Engineer: The target is cyclic pyranopterin monophosphate synthase from Bordetella pertussis: MSTTPTLSHLDESGQIRMVDVGHKTDTDRVAIARGSVRMNATAYGLLTQPGQGKGEVLNTARVAAVLAAKRCAELIPLCHSLPLAFVGIDFELDEAAHSVHIRATCRTQYKTGVEMEAMTACSVAALTIYDMCKAADKGIVIEQIRLQYKAGGKSGEWRND

The starting design is a 71-residue minibinder: MKYDVSRFSEDDQEIIKQALLSFVKDNFGGKSSDEIIIIFDKGIIIVEGVDEEAAKSQMEIAIRTLDKANQ

A model of the two together, with the target as the first chain:
């Protein structure tokens, strides 16, 4: 079959190249990434402690994630630099699993999608939560960072089940 | 409360706004209140009907982090 999937960002000779988007028009693009940070009861308790820990950790992680999304092209060498119209980070605290669930949403009007920006934001939020909680739990696990949803452009809508 | 963030870029103002909105959602989401007022206008944030000191504290965490990142 001549239509098998190939690796992104390689030409026919196998050399690395950025995708040429100069001929494309801007369209509305959205992507949502998700991930989780799982910790022990001690770290989770300190994180969710009223009045101090929760706001400090989660708002620091939010800032870090938004800045990382904006610098995605500096971190992931073959991504295009693009203007982000919106970057949002939401957290859900899961008492039963001692986990923080992260949802990163990115939107743009541009020639390419924002999947990598959302994935990068989610990843850096998770790393920031790890960094701020690690004194209480060396065994913190960042897990299941994945694309949840994308829409826009020629390929339309896609959702992870 | 009235909080001036006009010294930040529009992008950074959005981050500060999200810190406030997350605080409000977490503490007042799912509750009806006739008295919660949140207005964003030209770098001025007006918030009433919530614990204003706590709302300010959440925004200031984001501000400290942004100031450090912008050094």
């Amino acid at each position: 079959m001549s239509t098998t999937p190939t690796l992104s960002h390689l030409d026919e000779s196998g050399q690395i190249r950025m995708v040429d988007v100069g001929h494309k028009t801007d369209t509305d693009r959205v992507a949502i990434a998700r991930g989780s940070v799982r910790m022990n009861a001690t770290a989770y308790g300190l994180l969710t402690q009223p009045g101090q820990g929760k706001g400090e950790v989660l708002n620091t992680a939010r800032v870090a994630a938004v800045l990382a999304a904006k610098r995605c092209a500096e971190l992931i060498p073959l991504c295009h630099s693009l203007p982000l119209a919106f970057v949002g980070i939401d957290f859900e605290l899961d008492e039963a699993a001692h986990s923080v669930h992260i949802r990163a949403t990115c939107r743009t009007q541009y020639k390419t999608g924002v999947e990598m920006e959302a994935m990068t934001a989610c990843s850096v939020a998770a790393l920031t939560i790890y960094d701020m909680c690690k004194a209480a739990d060396k065994g913190i696990v960042i897990e299941q960072i994945r694309l949840q949803y994308k829409a826009g452009g020629k390929s339309g809508e896609w959702r992870n089940d | 409360m009235k909080y001036d963030v006009s010294r930040f870029s529009e992008d950074d103002q959005e981050i500060i706004k999200q810190a406030l909105l997350s605080f409000v959602k977490d503490n007042f989401g799912g509750k009806s209140s006739d008295e919660i007022i949140i207005i964003f206008d030209k770098g001025i944030i007006i918030v009433e009907g919530v614990d204003e000191e706590a709302a300010k504290s959440q925004m200031e965490i984001a501000i400290r982090t942004l100031d450090k990142a912008n050094q």

Where does it sit?

Analyst: Its two helices meet a target helix bearing Asn59, Arg62, Val63 and Lys70, and the neighboring strand around Val87. All structures and binding effects here are computed, not measured.

Engineer: Each variant is built on and compared with the best design so far, the parent. What about Ile15→Val/Ser22→Trp/Ile61→Asn?

Analyst: In helix 1, Ile15 touches target Val63 and Val66, and Ser22 hydrogen-bonds to Arg62; in helix 2, Ile61 covers target Gly55, Glu56 and Asn59. Predicted affinity decreases. No reliable pose emerges, perhaps because tryptophan crowds the interface or asparagine sacrifices nonpolar packing.

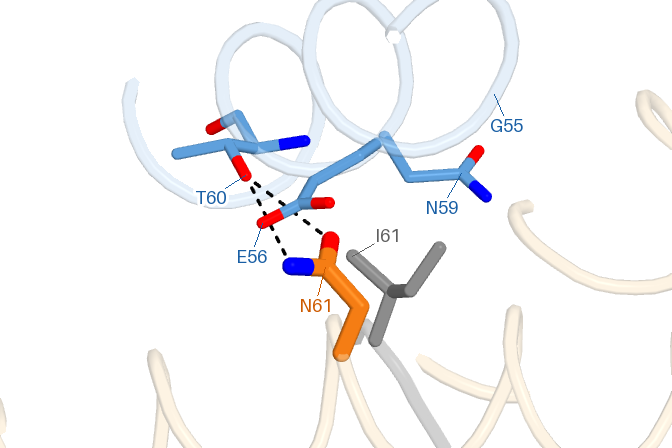
Ile61→Asn, old side chain gray and new orange, with target Gly55, Glu56, Asn59 and Thr60 in blue. Here and below, any dashes link polar atoms that lie close in one sampled model; the text counts only contacts that most of the models share.

Engineer: And Thr65→Tyr?

Analyst: Thr65, in helix 2, rests on target Val63. The predicted loss is large. The binder's placement becomes uncertain; the ring is probably too bulky.

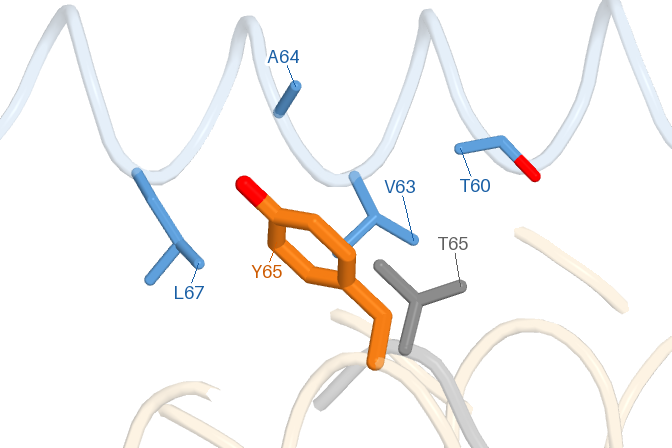
Thr65→Tyr beside target Thr60, Val63 and Leu67.

Engineer: What does Gln18→Glu do?

Analyst: Gln18 hydrogen-bonds to the target backbone at Val87. The variant is expected to be a weaker binder, with no dependable pose. Glutamate cannot donate a hydrogen bond, which this strand may require.

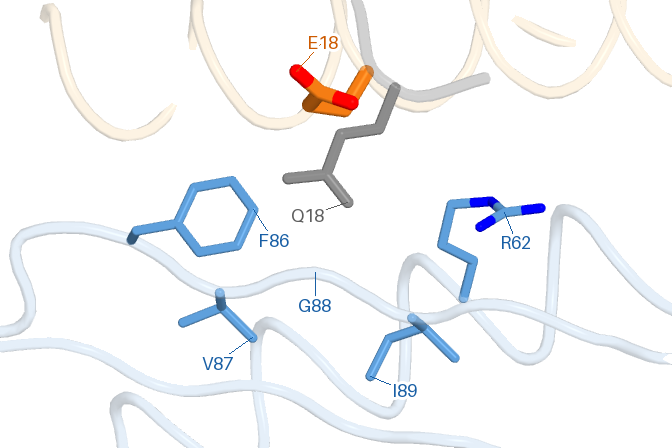
Gln18→Glu near target Phe86, Val87 and Gly88.

Engineer: How about Asn27→Asp?

Analyst: Asn27, in helix 1, has no lasting target contact. Predicted affinity is essentially unchanged, so the parent stays. Aspartate forms a salt bridge with target Lys54, possibly too exposed to matter.

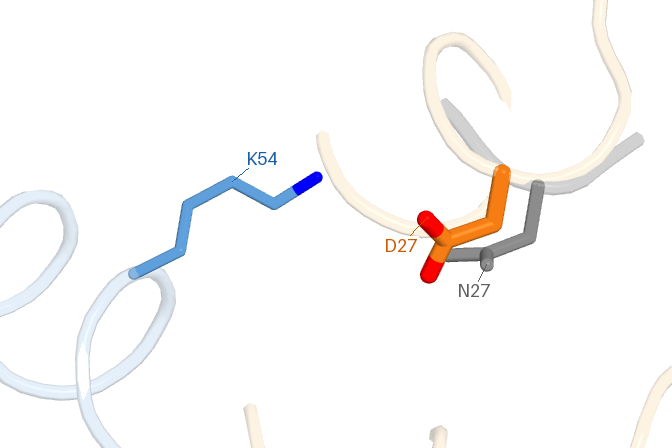
Asn27→Asp with target Lys54.

Engineer: Gln18→Thr/Ala62→Trp/Leu66→Met?

Analyst: Gln18 bonds to the target strand; in helix 2, Ala62 grazes target Val63 and Leu66 leans against it. The variant is far inferior by the score. Its pose is unresolved: threonine may be too short, or tryptophan too large.

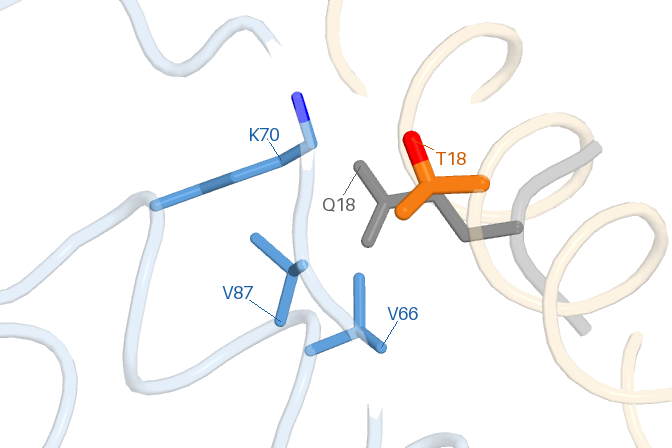
Gln18→Thr near target Val66, Lys70 and Val87, with the old binder overlaid on the new pose.

Engineer: What happens with Ala19→Tyr?

Analyst: Ala19, in helix 1, lightly touches target Asn59 and Arg62. Predicted affinity decreases sharply. No convincing pose remains, suggesting too little room for a ring.

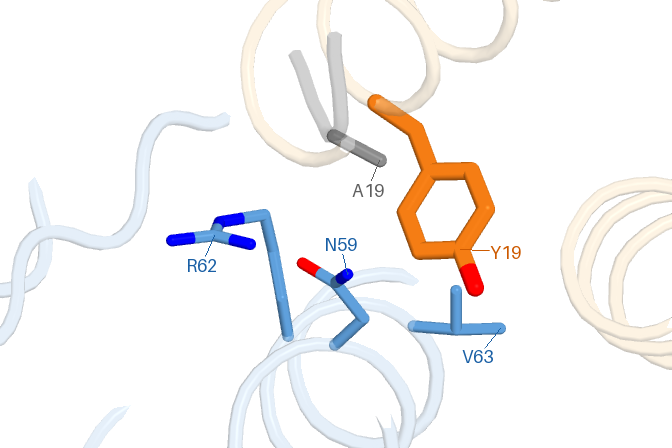
Ala19→Tyr beside target Asn59, Arg62 and Val63.

Engineer: And Ala19→Asp?

Analyst: Replacing that same lightly touching methyl brings another large predicted loss and an uncertain pose, despite target Arg62 nearby. Both results suggest a tight spot suited to something small and uncharged.

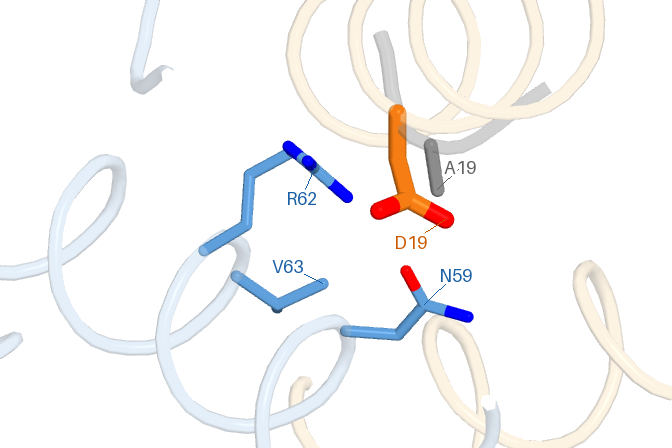
Ala19→Asp near target Asn59, Arg62 and Val63, with the old binder overlaid.

Engineer: What about Asp11→Tyr/Asp12→Tyr/Thr65→Asn?

Analyst: Asp11 forms a salt bridge with target Lys70, which Asp12 brushes, and Thr65 meets target Val63. This is expected to be a much weaker binder. Its placement is unreliable; lost charge pairing or poorer packing by asparagine could be responsible.

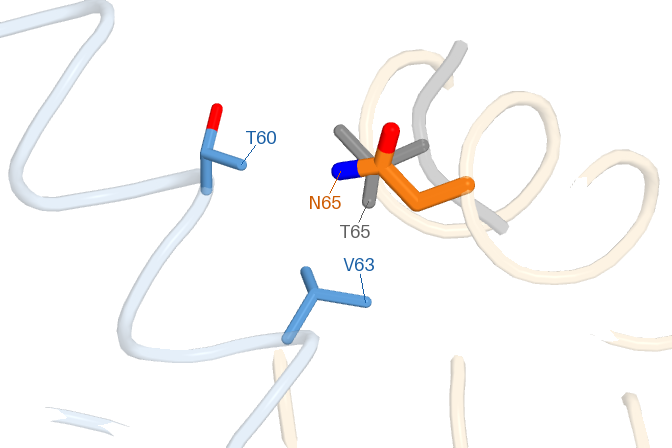
Thr65→Asn with target Thr60 and Val63.

Engineer: Asp26→Gln/Ala62→Val/Thr65→Asn?

Analyst: Asp26 just reaches target Lys54, while Ala62 and Thr65 face target Val63. A large predicted loss follows, without a trustworthy pose. Crowding or added polarity around Val63 is plausible, but no single mutation can be blamed.

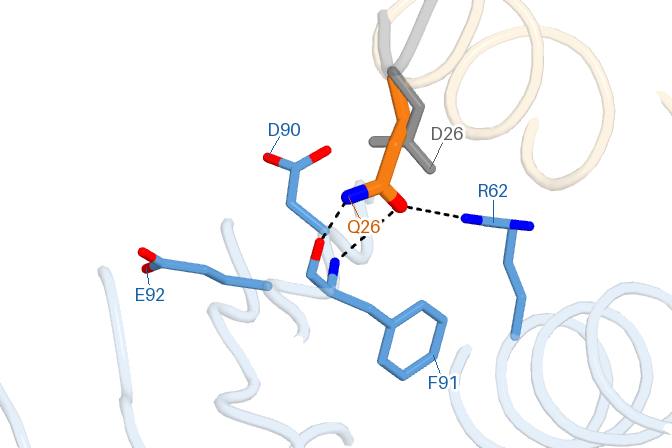
Asp26→Gln near target Arg62, Asp90 and Phe91, with the old binder overlaid.

Engineer: How does Gln58→Phe fare?

Analyst: Gln58, in helix 2, hydrogen-bonds to target Asn59. Predicted affinity increases greatly, and this becomes the parent. The ring lies against target Asn59 and Val63, probably burying enough nonpolar surface to outweigh the lost bond. The pose also shifts: binder Glu14 replaces Asp11 against target Lys70, and Ile15 trades target Val63 for Leu67 and Lys70.

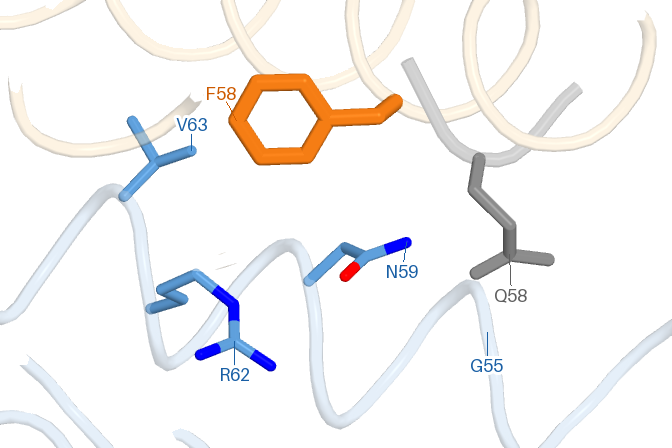
Gln58→Phe beside target Asn59, Arg62 and Val63.

Engineer: And Gln18→Val/Ile61→Tyr/Leu66→Val?

Analyst: Gln18 now bonds to the target backbone at Ala85 and Val87, Ile61 contacts target Glu56, Asn59 and Thr60, and Leu66 skims target Leu67. The predicted loss is large. Val18 and Tyr61 still pack against the target, while Val66 hardly reaches it. Valine's inability to make Gln18's hydrogen bonds is a likely contributor.

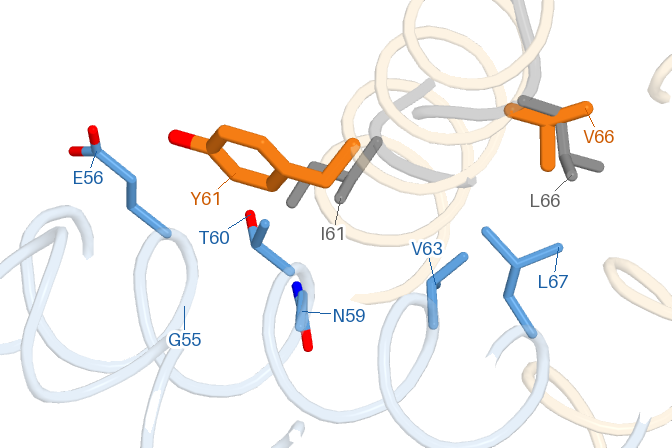
Ile61→Tyr/Leu66→Val with target Glu56, Asn59, Val63 and Leu67.

Engineer: Asp26→Tyr/Phe58→Ser/Arg64→Tyr?

Analyst: Asp26 and Arg64 form salt bridges with target Arg62 and Glu56, respectively, and Phe58 covers target Asn59 and Val63. By the score, the variant is far inferior. It has no clear pose, plausibly because both bridges and the phenylalanine go together.

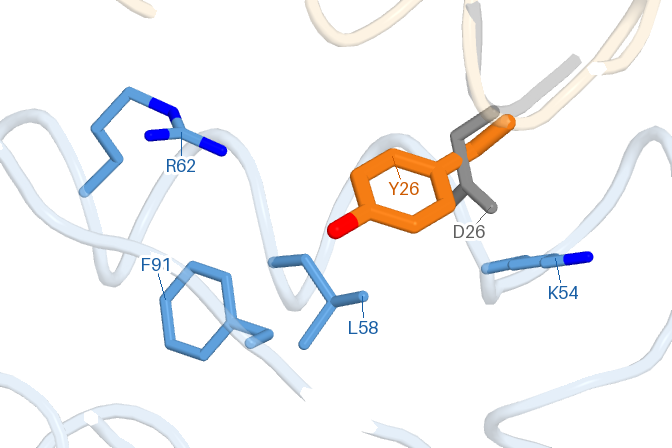
Asp26→Tyr near target Lys54, Arg62 and Phe91, with the old binder overlaid.

Engineer: What about Glu14→Asp/Ile15→Val/Asp26→Gln?

Analyst: Glu14 touches target Lys70; Ile15 touches target Val66, Leu67 and Lys70. Asp26 pairs with target Arg62 but lies near negatively charged Asp90. There is a predicted gain, and all three mutations carry forward. Asp14 adds a salt bridge to Lys70, and Val15 keeps its packing. Gln26 hydrogen-bonds to Arg62 and retains a bond to the target's Phe91 backbone, probably while relieving repulsion.

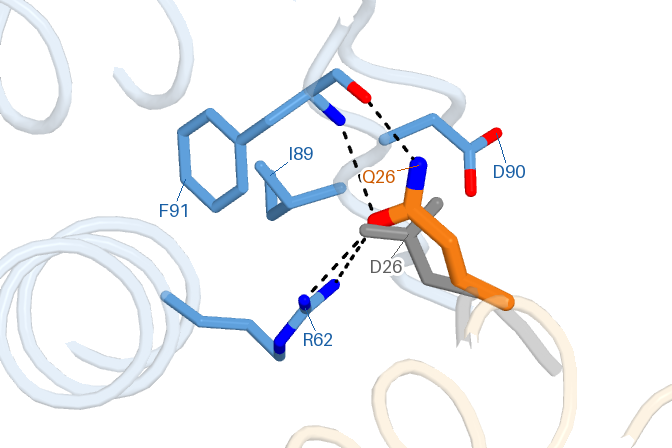
Asp26→Gln beside target Arg62, Asp90 and Phe91.

Engineer: Asp12→Trp/Gln18→Phe/Gln26→Arg?

Analyst: Asp12 pairs with target Arg71, both glutamines bond to the target strand, and Gln26 also holds Arg62. Predicted affinity decreases steeply. Trp12 meets target Leu67, Phe18 spreads along the strand without hydrogen bonds, and Arg26 loses Arg62. Extra packing apparently cannot replace those polar interactions.

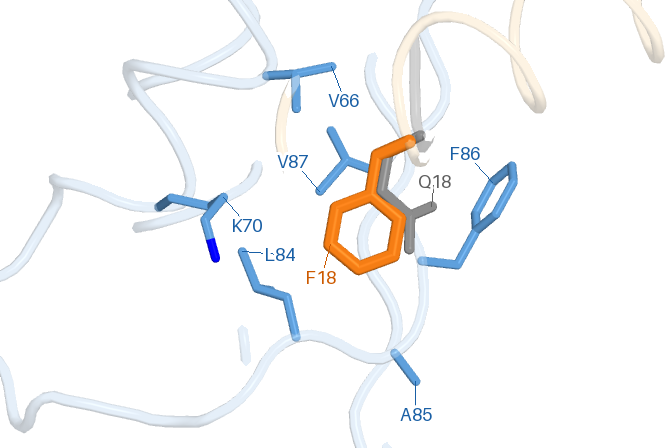
Gln18→Phe with target Val66, Lys70 and Leu84 through Val87.

Engineer: How about Asp12→Glu/Arg64→His/Thr65→Phe?

Analyst: Asp12 and Arg64 bridge to target Arg71 and Glu56, and Thr65 sits on target Val63. The variant is expected to be a weaker binder. Phe65 additionally reaches target Ala64 and Leu67, but both salt bridges vanish, which may cost more.

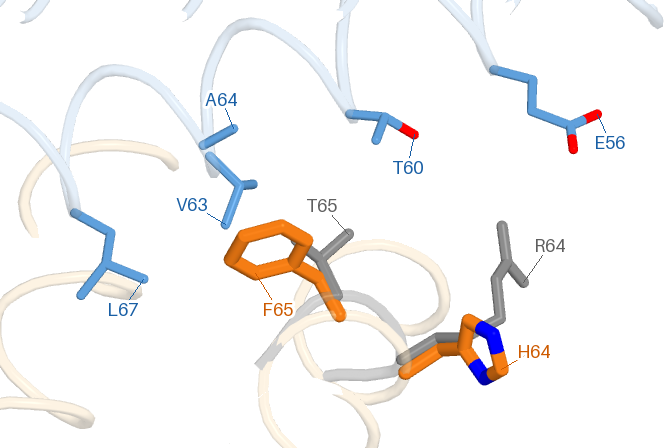
Arg64→His/Thr65→Phe beside target Glu56, Val63, Ala64 and Leu67.

Engineer: Gly29→Ala/Ser33→Pro/Thr65→Val?

Analyst: Gly29 and Ser33 are loop residues without stable target contacts; Thr65 touches target Val63. The variant is slightly superior by the score and becomes the parent. Val65 keeps that contact, binder Ala62 joins it, and the loop residues remain unengaged. Valine offers threonine's shape without the hydroxyl, which may suit this patch, though loop stiffening could also contribute.

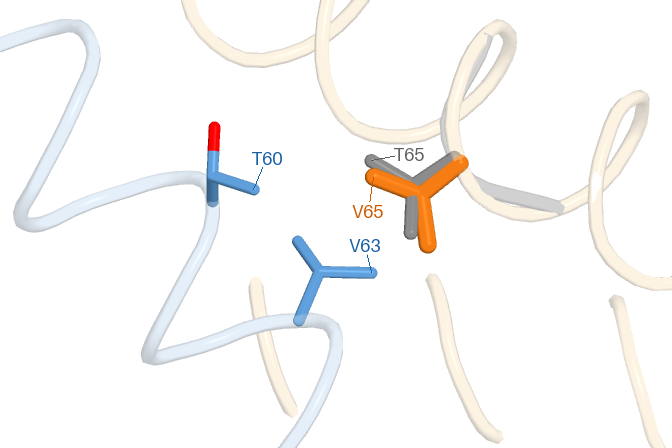
Thr65→Val near target Thr60 and Val63, with the old binder overlaid.

Engineer: What does Gln26→Asp do?

Analyst: Gln26 bonds to target Arg62 and the Phe91 backbone. Reverting it gives a predicted loss. Aspartate forms a salt bridge with Arg62 but loses the backbone bond and puts like charge beside target Asp90. This isolated change suggests that the neutral amide fits better.

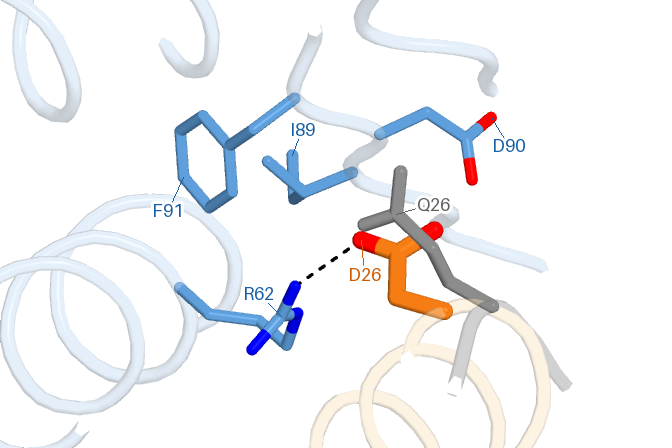
Gln26→Asp with target Arg62, Asp90 and Phe91.

Engineer: And Lys42→Gly/Ala54→Glu/Ser57→Asn?

Analyst: Lys42 is in a loop, the others in helix 2, and none consistently touches the target. Predicted affinity stays about level, so the parent is kept. Asn57 hydrogen-bonds to target Glu56 while Arg64 loses its bridge there; these and other exchanges may cancel.

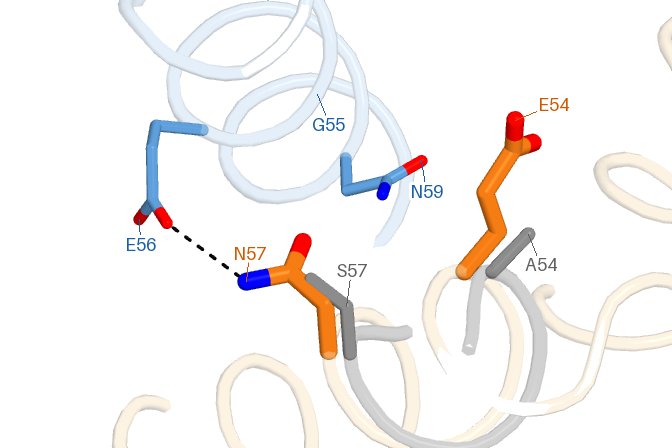
Ala54→Glu/Ser57→Asn beside target Gly55, Glu56 and Asn59.

Engineer: Which design is best overall?

Analyst: The one carrying Glu14→Asp/Ile15→Val/Asp26→Gln/Gly29→Ala/Ser33→Pro/Gln58→Phe/Thr65→Val: MKYDVSRFSEDDQDVIKQALLSFVKQNFAGKSPDEIIIIFDKGIIIVEGVDEEAAKSFMEIAIRVLDKANQ

Its interface is confidently predicted, and it is expected to be a much stronger binder than the starting design.

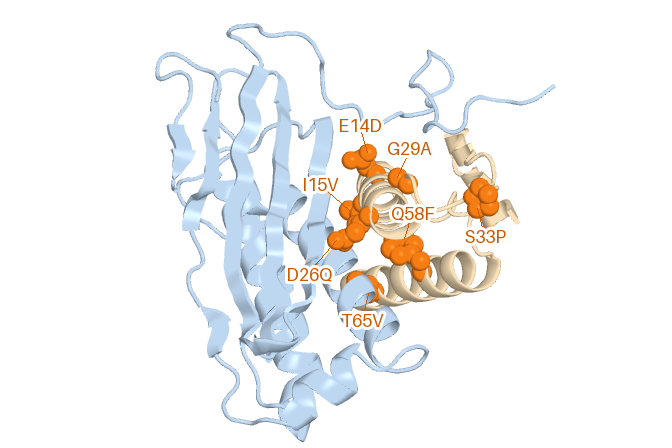
The final complex, target pale blue and binder pale orange, with mutated side chains as orange spheres.

Engineer: What does this target want from a binder?

Analyst: The predictions favor nonpolar cover for the target helix from Asn59 to Leu67. Binder Phe58 has the clearest support, accompanied by Val15, Ile61, Val65 and Leu66, with small alanines at 19 and 62. They also favor neutral hydrogen-bonding side chains, Gln18, Ser22 and Gln26, along the target strand's backbone, with the latter two engaging target Arg62. At the edges, Asp14 and Arg64 complement target Lys70 and Glu56.

Single mutations argue against negative charge at binder positions 18, 19 and 26, and against tyrosine at 19 or 65. Combined mutations suggest, less firmly, avoiding bulk at 62 and not trading hydrogen bonds or salt bridges for larger rings.